Substitutions in an antibody Fv against a CENP-V/GFA domain protein

The surface covered by this antibody Fv lay on a CENP-V/GFA domain-containing protein from Pseudomonadota. It comprised a loop bearing cysteine and histidine, an adjoining arginine-rich stretch, and a glutamate-bearing strand running into a short helix, with residues near the C-terminus at the rim. All structures and binding changes described here came from computation, and none was observed experimentally.

Target sequence: MTAAVATLSGGCHCGRIRVAFATTLEPRELAPRACDCDFCRKHGAAWISDPAGSLRVEAEPASALRSYRQGSETARLLLCAHCGVVVAVGYAEQGRIWAAVNAGCLDDATALAGAVPASPQQLTAEQKVERWRQLWIADVQLPVSIDAL

Starting Fv: VH: EVQLQESGPSLVKPSQTLSLTCSVTGDSVTSGVVSWIRKFPGNKLEYMGYINYDGDTYYHPSLKSRISITRDTSKNQYYLQLNSVTTEDTATYYCARHFGYYWGQGTSVTVSS VL: DIVLTQSPATLSVTPGDSVSLSCRASQSVGKVLHWYQQKSHESPRLLIKYGSHLRSGIPSRFSGSGSGTDFTLSINSVETEDFGMYFCQQGYGEPITFGGGTKLEIK

Folding the sequences together gives this model.
Amino acid sequence: MTAAVATLSGGCHCGRIRVAFATTLEPRELAPRACDCDFCRKHGAAWISDPAGSLRVEAEPASALRSYRQGSETARLLLCAHCGVVVAVGYAEQGRIWAAVNAGCLDDATALAGAVPASPQQLTAEQKVERWRQLWIADVQLPVSIDAL
Amino acid sequence: EVQLQESGPSLVKPSQTLSLTCSVTGDSVTSGVVSWIRKFPGNKLEYMGYINYDGDTYYHPSLKSRISITRDTSKNQYYLQLNSVTTEDTATYYCARHFGYYWGQGTSVTVSS
Amino acid sequence: DIVLTQSPATLSVTPGDSVSLSCRASQSVGKVLHWYQQKSHESPRLLIKYGSHLRSGIPSRFSGSGSGTDFTLSINSVETEDFGMYFCQQGYGEPITFGGGTKLEIK
């Protein structure tokens, strides 16, 4: 629908995983959301997304991409199996995927707004899914099916 | 736009070392990899290896004892060294960026006495 | 190593014909198969990633299909600039490997 105004590229440290986030927002309108859950704090992860944008994740070899779910969460953290860097988080249902990108993995994040704290772990499971459908990137391509991760 | 250009000798004698340079322009990215690929006579392609910005490498197992890939980040240049070449190393050598989205134009190398 | 077998080795056609090029893998690579075009004295040009994802800027007459071990590159209504070599490449496992190529030539 709306044309992208910027593409933000990044990846893991070893280079086996690359991400490209095409956004309809000016980069200065994107404030990374620093989730206060224990995993995100340990990784220094902060998430950006645009529901009208797109995300492409590539991995070579494809086996370099791994997922991790903490506890009973239905979202999956996407990491490099070789260097351990978390690049994205995704949620899948009924053949659809929504995702957010770890701003720490972008090659150049200097144009982004400053990170803001977020506490989504205070939401119920149903509220989290509704939040993801509304907030996260809805046009997502991964190198393998998320169910195979 | 990202551009890659290979350079180096077009003729190398057997048992010598092949040294090639990949110069990258139009790319301010400090992550990802630069890869080396070669194409033999007869159109067979071989993925030789790659290097990331911090100097970490991957080498094809068949080449691991002879190959060295290095870089100079201040010049945005990446280097291929292949030791102890034989006529079987005669090929066109390419560097590539961003998982094959960008390729250099290639440099033809003949190994002959 | 994962071997990719491309067929036919050579395909002779007239501009305007529609063609299909085959790539078969020795074991499943899921959807992780990519297609390149290489014209005489040029570098490879990426056409399709992950079986069917057309690269931005590549004409829509190119399409890809398949998964697992059997993949197809299709060209609807071949144009004169399409003649050259076509290679498949798997990105599923290391070492990364290429097929032997299909030469598309004018009849």
């Amino acid at each position: 629908m709306t044309a992208a105004v910027a593409t933000l590229s990044g990846g893991c440290h070893c280079g086996r995983i690359r991400v490209a986030f095409a956004t309809t927002l000016e980069p200065r309108e994107l404030a990374p959301r620093a989730c206060d859950c224990d995993f995100c704090r340990k990784h220094g992860a902060a998430w950006i997304s645009d529901p009208a944008g797109s995300l492409r994740v590539e991995a070579e070899p494809a086996s370099a991409l791994r997922s991790y779910r903490q506890g009973s969460e239905t979202a999956r953290l996407l990491l490099c199996a070789h260097c351990g860097v978390v690049v994205a988080v995704g949620y899948a249902e009924q053949g659809r995927i929504w995702a957010a990108v770890n701003a720490g993995c972008l090659d150049d994040a200097t144009a982004l707004a400053g990170a803001v704290p977020a506490s989504p772990q205070q939401l119920t499971a149903e509220q989290k899914v509704e939040r993801w459908r509304q907030l996260w990137i809805a046009d997502v391509q991964l190198p393998v099916s998320i169910d195979a991760l | 736009e990202v551009q890659l250009q290979e350079s180096g000798p077009s003729l190398v004698k057997p048992s010598q070392t092949l040294s090639l340079t990949c110069s990258v322009t139009g790319d301010s990215v400090t992550s990802g990899v630069v890869s080396w690929i070669r194409k033999f006579p007869g159109n067979k392609l071989e993925y030789m290896g790659y290097i990331n910005y911090d100097g970490d490498t991957y080498y094809h197992p068949s080449l691991k004892s002879r190959i060295s890939i290095t870089r100079d980040t201040s010049k945005n240049q990446y280097y291929l060294q292949l030791n102890s070449v034989t006529t079987e190393d005669t090929a066109t050598y390419y560097c590539a960026r961003h998982f094959g989205y960008y390729w250099g134009q290639g440099t033809s190398v003949t190994v002959s006495s | 190593d994962i071997v990719l077998t491309q067929s036919p080795a050579t395909l002779s056609v007239t501009p305007g014909d529609s063609v299909s090029l085959s790539c078969r893998a020795s074991q499943s690579v899921g959807k992780v198969l990519h297609w390149y075009q290489q014209k005489s004295h040029e570098s490879p040009r990426l056409l399709i990633k992950y079986g069917s994802h057309l690269r931005s800027g590549i004409p829509s007459r190119f399409s890809g299909s398949g998964s697992g071990t059997d993949f197809t590159l299709s060209i609807n209504s071949v144009e004169t600039e399409d003649f050259g070599m076509y290679f498949c490449q798997q990105g599923y496992g290391e070492p990364i490997t290429f097929g032997g190529g299909t030469k598309l030539e004018i009849k």

Numbering is sequential along each chain. Binder residues carry HC or LC, for heavy or light chain, and all others are the target's. Each trial was built on and compared with the incumbent, the best design up to that point.

In trial 1, introducing HC S31Y/F99Y with LC G91N was predicted to lower binding sharply. HC Ser31 had hydrogen-bonded to Arg18 and Asp107, HC Phe99 in CDR-H3 had lain across Arg16, Arg18, Glu58, Ala59 and Glu60, and LC Gly91 had made a backbone hydrogen bond with Ala62. All three side chains grew, so crowding was plausible, but the variant had no reliable pose in which to check.

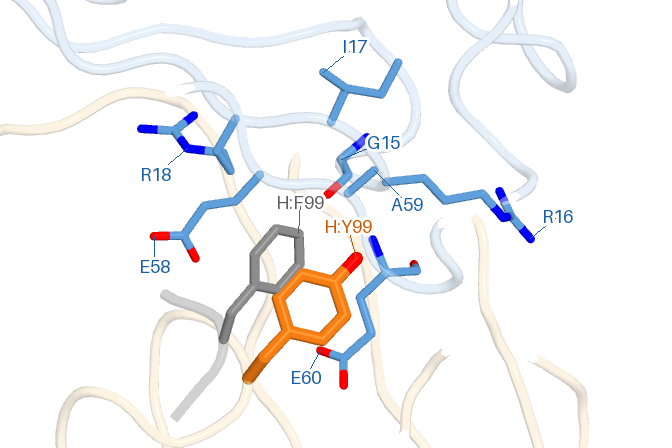
HC F99Y near Arg16, Arg18 and Glu58 to Glu60, with the variant laid onto the earlier pose, the old side chain gray, the new one orange and target residues blue. Each close-up shows one of several predicted models, with close polar atoms joined by dashes; the text counts only contacts that most of the models share.

Trial 2, LC K49R/H53T/Y92H, was classed as strongly affinity-reducing in the prediction. The framework residue LC Lys49 had formed a salt bridge with Glu58, LC His53 had rested on Gln141, and LC Tyr92 had grazed Pro61, Ala62 and Ser63. Arginine kept the charge, but with no dependable placement of the variant, the cause remained open.

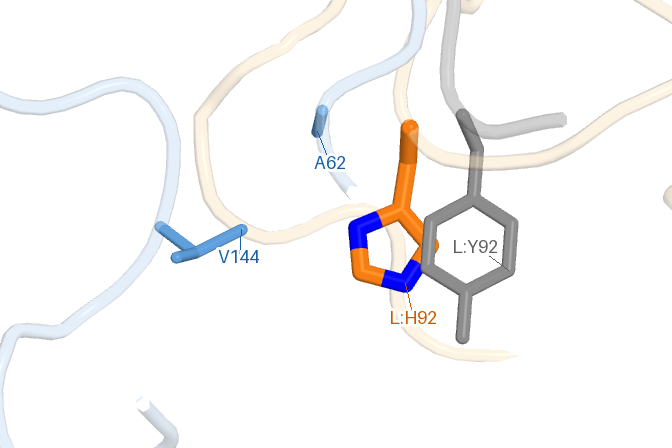
LC Y92H beside Ala62 and Val144.

Following LC Y92L in trial 3, the modelled complex was more stable. Where the tyrosine had only brushed the target, LC Leu92 hydrogen-bonded through its backbone to Ala62 and Ser63. Since the new bonds came from the main chain, leucine probably helped by letting CDR-L3 settle against the start of the helix. This design became the incumbent.

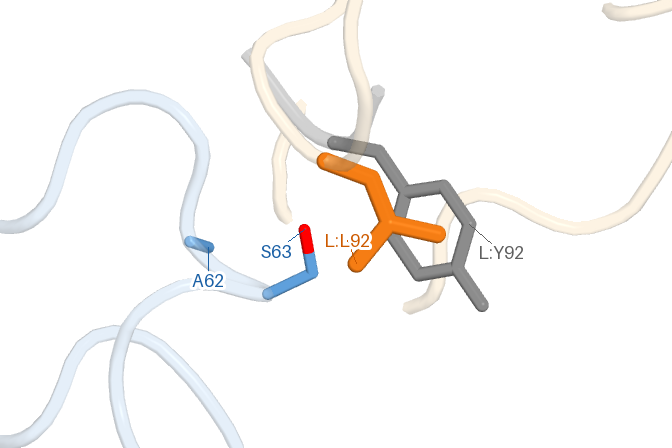
LC Y92L beside Ala62 and Ser63.

Trial 4 introduced HC S31A with LC L92T/G93Y, and predicted binding fell steeply. Alanine removed the HC Ser31 hydroxyl near Arg18 and Asp107, threonine put a beta-branch where LC Leu92 had bonded to the helix, and tyrosine added bulk where LC Gly93 had skimmed Pro61 and Ser63. Any of these might have mattered, and no trustworthy pose emerged.

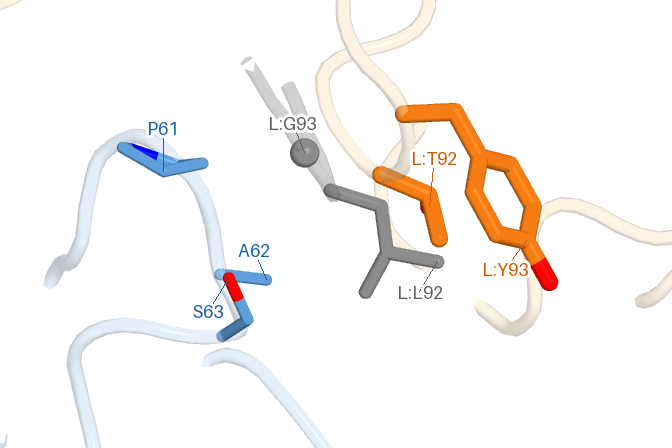
LC L92T/G93Y beside Pro61, Ala62 and Ser63.

For LC E94D, in trial 5, the computed verdict was a large loss of affinity. LC Glu94 had packed against Pro61, whereas the shorter aspartate held no steady contact, and the pose shifted. HC Asn52 gained contact with Arg16, and HC Tyr53 with His13 and Cys14, but hydrogen bonds from HC Ser31 to Arg18 and Asp107 and from HC Tyr50 to Arg16 disappeared. Removing one methylene seemed to have unsettled both chains.

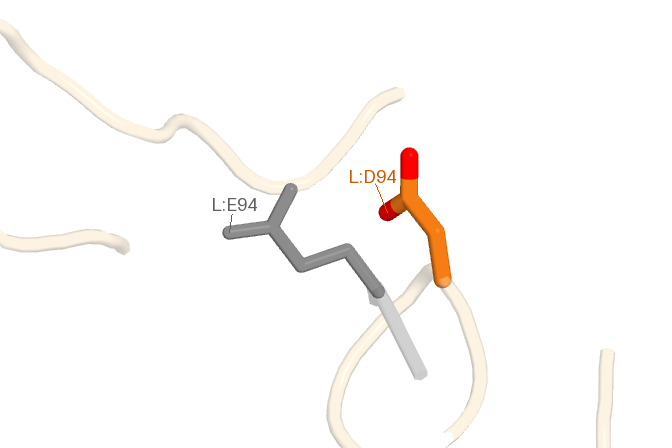
LC E94D, with the old binder laid onto the new pose and no target residue close enough to be drawn.

After HC F99L in trial 6, the complex was predicted to be much less stable. Leucine retained Arg18 and Glu58 to Glu60 but no longer reached Arg16. HC Val29 gained contact with Asp107, while HC Ser31 lost its hydrogen bonds and HC Asn52 lost its bond to the His13 backbone. A flat ring evidently suited this spot between charged side chains better than a branched aliphatic group.

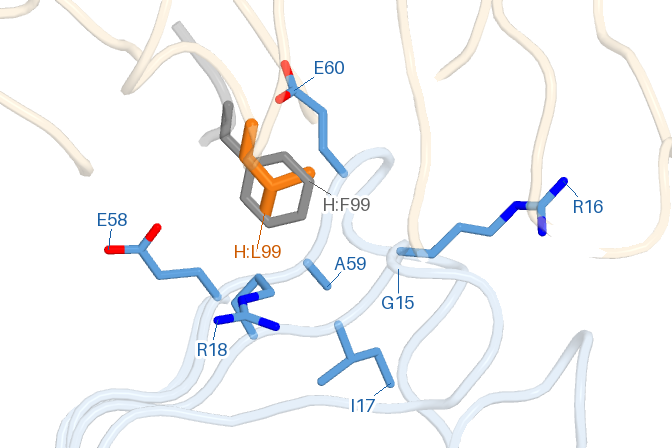
HC F99L among Gly15 to Arg18 and Glu58 to Glu60.

Introducing HC N52D with LC G93V/E94D in trial 7 raised predicted binding. HC Asp52 in CDR-H2 gave up the asparagine's bond to His13, kept Cys14, and gained a salt bridge with Arg16 and a hydrogen bond to His82. HC Tyr53 engaged His13 and Cys14, although HC Tyr50 lost its hold on Arg16 and HC Ser31 its bond to Asp107. LC Val93 remained peripheral, and LC Asp94, costly alone, now packed on Pro61. The new charge pair was an attractive explanation, but it was never isolated. All three substitutions were carried forward.

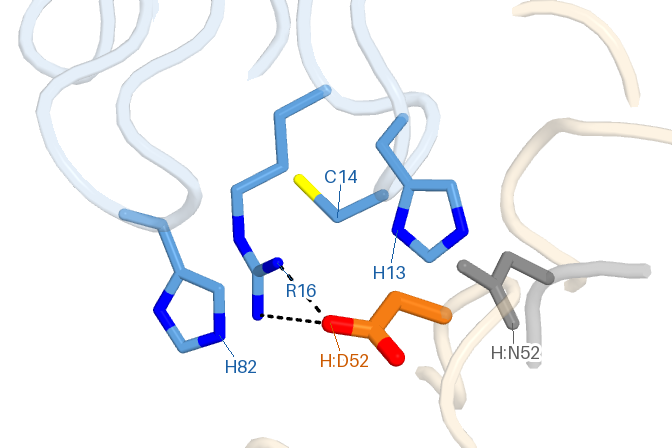
HC N52D with His13, Cys14, Arg16 and His82.

The prediction for trial 8 placed HC S35A/Y50R/D52I as strongly affinity-reducing. HC Ile52 kept only Cys14, losing Arg16 and His82, and HC Tyr53 lost its backbone bond to Cys14. HC Arg50 merely grazed Glu60 and Pro61, and HC Ala35 lost the serine's faint touch on Glu60. HC Asp56 left His82 to pair with Arg16, apparently too little compensation for removing an acid and adding a base near that arginine.

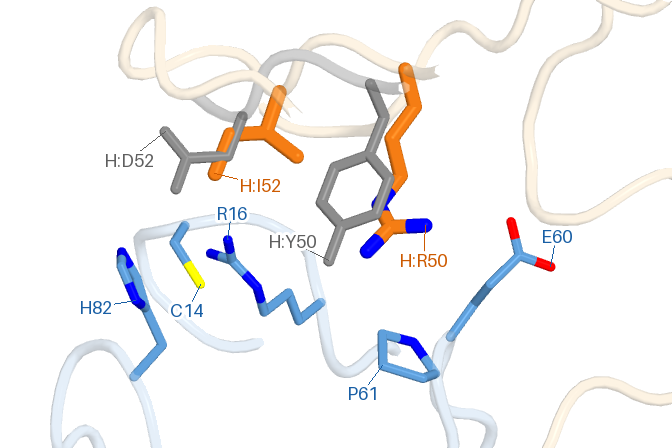
HC Y50R/D52I near Cys14, Arg16, Glu60, Pro61 and His82.

With HC F99H in trial 9, the modelled complex was about equally stable. Histidine packed on Arg18, Glu58 and Ala59 and traded packing on Arg16 and Glu60 for hydrogen bonds to the Gly15 and Arg16 backbone, while HC His98 picked up Glu60. The smaller, polar ring seemed to recover what it gave up, and the incumbent kept phenylalanine.

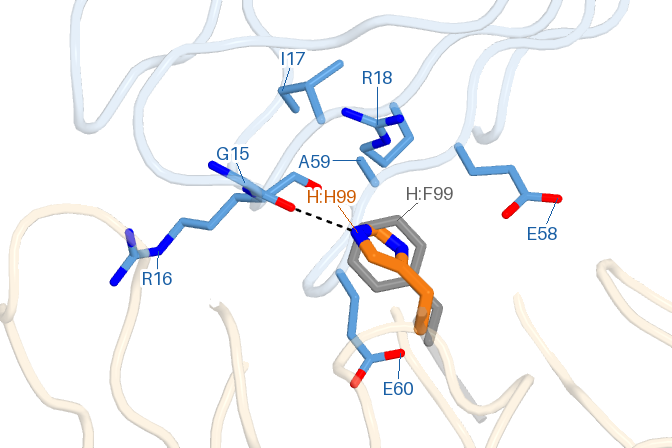
HC F99H among Gly15 to Arg18 and Glu58 to Glu60.

Trial 10 brought in HC V33L/D54S with LC G30E and increased predicted binding. In CDR-H1, HC Val33 had only skimmed Cys14 to Arg16, whereas leucine packed on Gly15, Arg16 and Glu60. LC Glu30 reached Val144, where glycine had held no steady contact. HC Ser54 lost the aspartate's hydrogen bond to His13. The added packing presumably outweighed that loss, though the contributions could not be separated, and this variant became the incumbent.

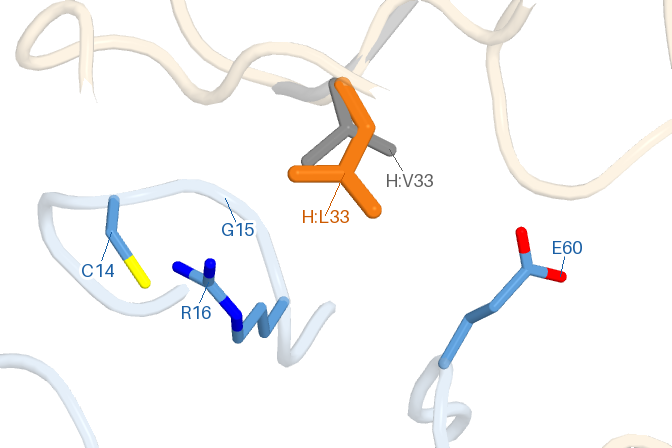
HC V33L with Cys14, Gly15, Arg16 and Glu60.

In trial 11, HC S31P/Y53K with LC G91L was computed to be affinity-reducing. HC Lys53 kept the backbone bond to Cys14 but lost His13 and brought a positive charge close to Arg18, a likely penalty. HC Pro31 lost the serine's slight contacts. LC Leu91 kept the Ala62 bond and joined HC His98 and HC Phe99 in new contacts with Glu60, but HC Phe99 came off Arg16 and LC Lys49 stopped packing on Glu58.

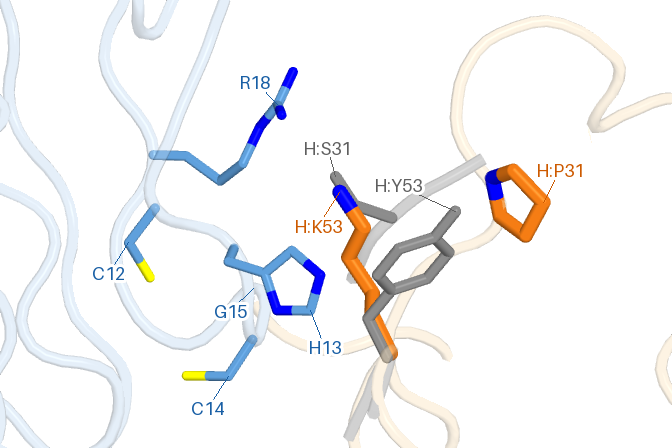
HC S31P/Y53K near Cys12 to Gly15 and Arg18.

Following HC V29Y in trial 12, predicted stability was essentially unchanged. Valine had lightly touched Arg18 and Asp107, and tyrosine brushed only Asp107, while HC Asp56 stopped packing on His82. This edge position appeared to accept a ring without using it, and the substitution was not kept.

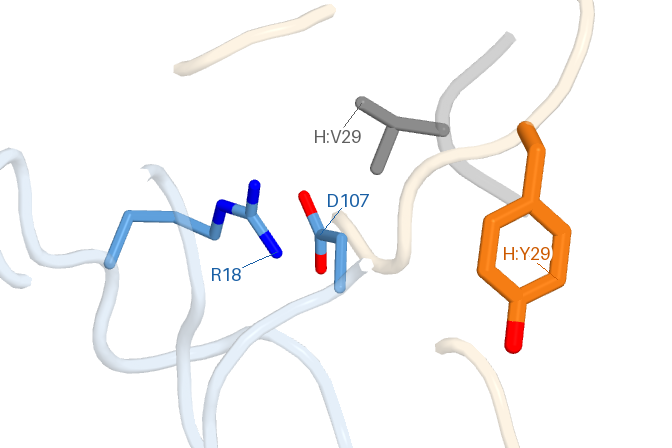
HC V29Y near Arg18 and Asp107.

Introducing HC Y53N with LC E30Y/G91S in trial 13 left predicted binding about where it was. HC Asn53 preserved the Cys14 contacts and replaced packing on His13 with a hydrogen bond to its backbone. LC Tyr30 met Val144 as glutamate had, and LC Ser91 kept the Ala62 bond while reaching Glu60. HC Ser31 gained a backbone bond to Arg18, but packing of HC Asp56 on His82 and LC Lys49 on Glu58 lapsed. The exchanges seemed to balance, and the incumbent stood.

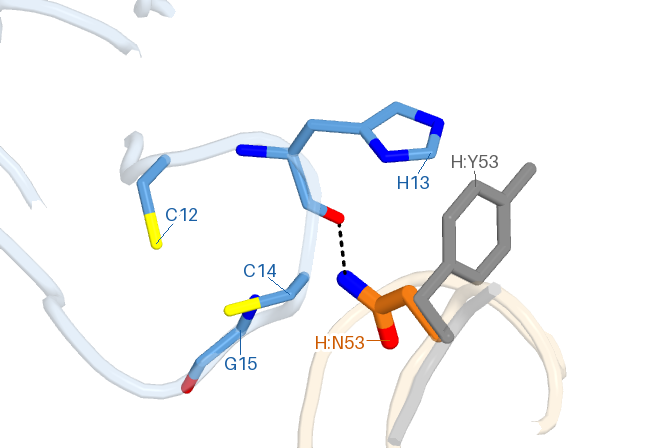
HC Y53N beside Cys12 to Gly15.

Trial 14, LC L92P, came out as severely affinity-reducing in the model. The backbone bonds to Ala62 and Ser63 vanished, leaving only glancing contact, and LC Glu30 lost Val144. A new hydrogen bond from LC His53 to Gln141 did not make up the difference. Proline lacks an amide hydrogen and restricts the backbone, which probably spoiled the fit against the helix.

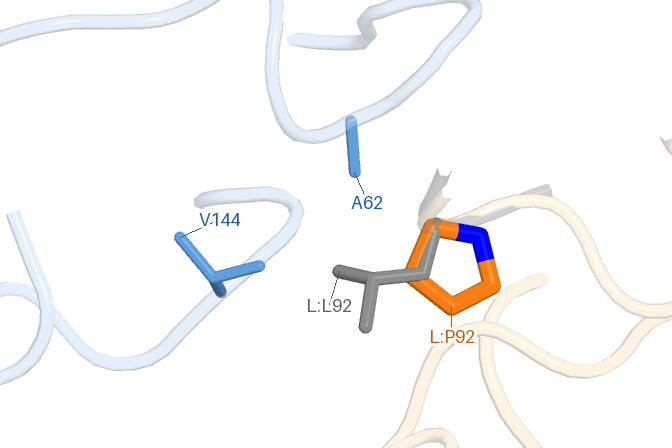
LC L92P near Ala62 and Val144.

After HC V34R with LC H53T/G91S in trial 15, the complex was predicted to be less stable. Neither residue at HC position 34 contacted the target steadily, and LC Thr53 exchanged a faint touch on Gln141 for one on Arg56. LC Ser91 again held Ala62 and reached Glu60, as HC His98 and HC Phe99 also gained Glu60 contacts. Packing was lost on Arg16, Glu58 and His82. Arginine may have disturbed CDR-H1 from within, but the contacts did not single out a cause.

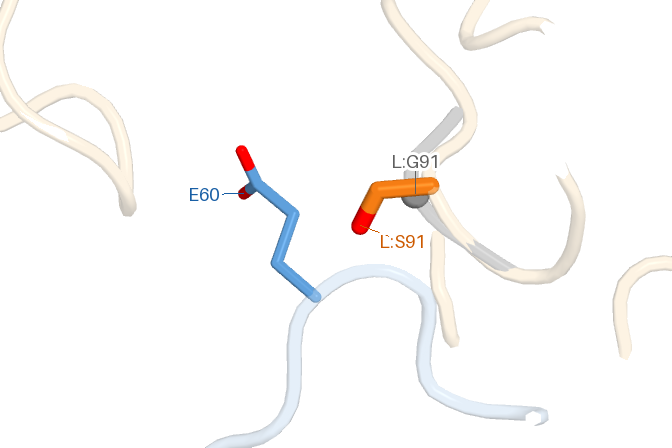
LC G91S beside Glu60.

In trial 16, introducing HC F99Y with LC Q89H/V93T lowered predicted binding. HC Tyr99 added hydrogen bonds to the backbone from Gly15 to Arg18 and kept most of the ring's packing, apart from Ala59. LC His89 lost the glutamine's slight contact with Glu60, and LC Thr93 remained as peripheral as valine. These contacts did not readily explain the decline, and it could not be assigned to tyrosine alone.

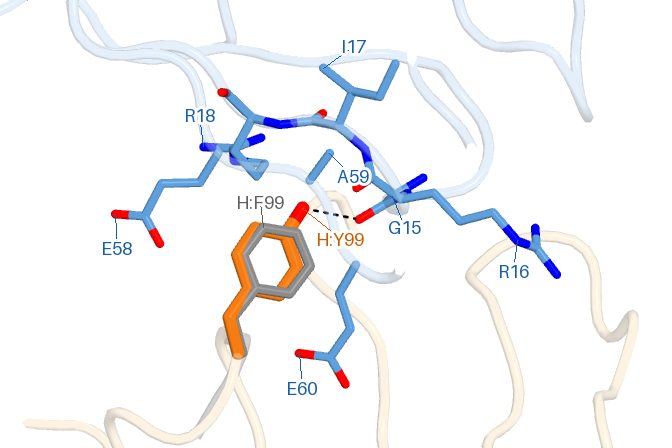
HC F99Y among Gly15 to Arg18 and Glu58 to Glu60.

The best design overall was that of trial 10, carrying HC V33L/N52D/D54S and LC G30E/Y92L/G93V/E94D. Its predicted binding was far better than that of the starting Fv, and its interface was modelled with confidence.

Final Fv: VH: EVQLQESGPSLVKPSQTLSLTCSVTGDSVTSGLVSWIRKFPGNKLEYMGYIDYSGDTYYHPSLKSRISITRDTSKNQYYLQLNSVTTEDTATYYCARHFGYYWGQGTSVTVSS VL: DIVLTQSPATLSVTPGDSVSLSCRASQSVEKVLHWYQQKSHESPRLLIKYGSHLRSGIPSRFSGSGSGTDFTLSINSVETEDFGMYFCQQGLVDPITFGGGTKLEIK

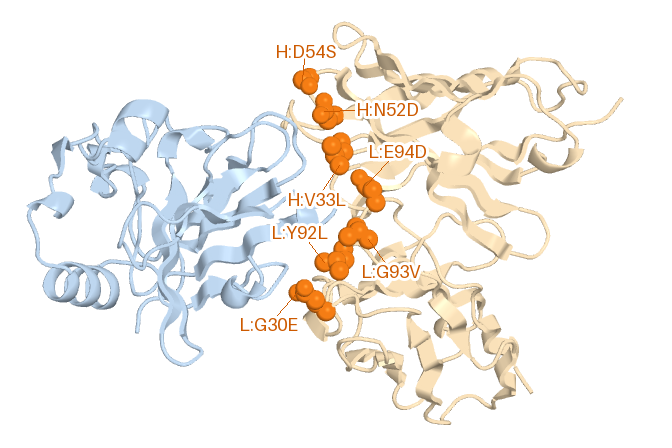
The whole final complex, with the target pale blue, the binder pale orange and side chains that differ from the start as orange spheres.

The predictions favored a binder that held both the His13 to Arg18 and the Glu58 to Ser63 segments. Bridging them called for a ring at HC 99, phenylalanine or histidine, with leucine alongside at HC 33 in the best design. There, Arg16 was met by HC Asp52 and HC Tyr50, His82 by HC Asp52 and HC Asp56, and Cys14 by the backbone of HC Tyr53. Glu58 paired with LC Lys49, HC Tyr101 and LC Tyr50, and Glu60 with HC Tyr47 and LC Ile96. At Ala62 and Ser63, the models favored backbone hydrogen bonds from LC Gly91 and LC Leu92.

The clearest things to avoid were leucine at HC 99 and proline at LC 92, along with aspartate at LC 94 unless accompanied by other changes. On the weaker evidence of combined substitutions, the predictions also disfavored positive charge near Arg16 or Arg18 and loss of the acid at HC 52. Enlarging LC 91 added contact with Glu60 but never came with a predicted gain.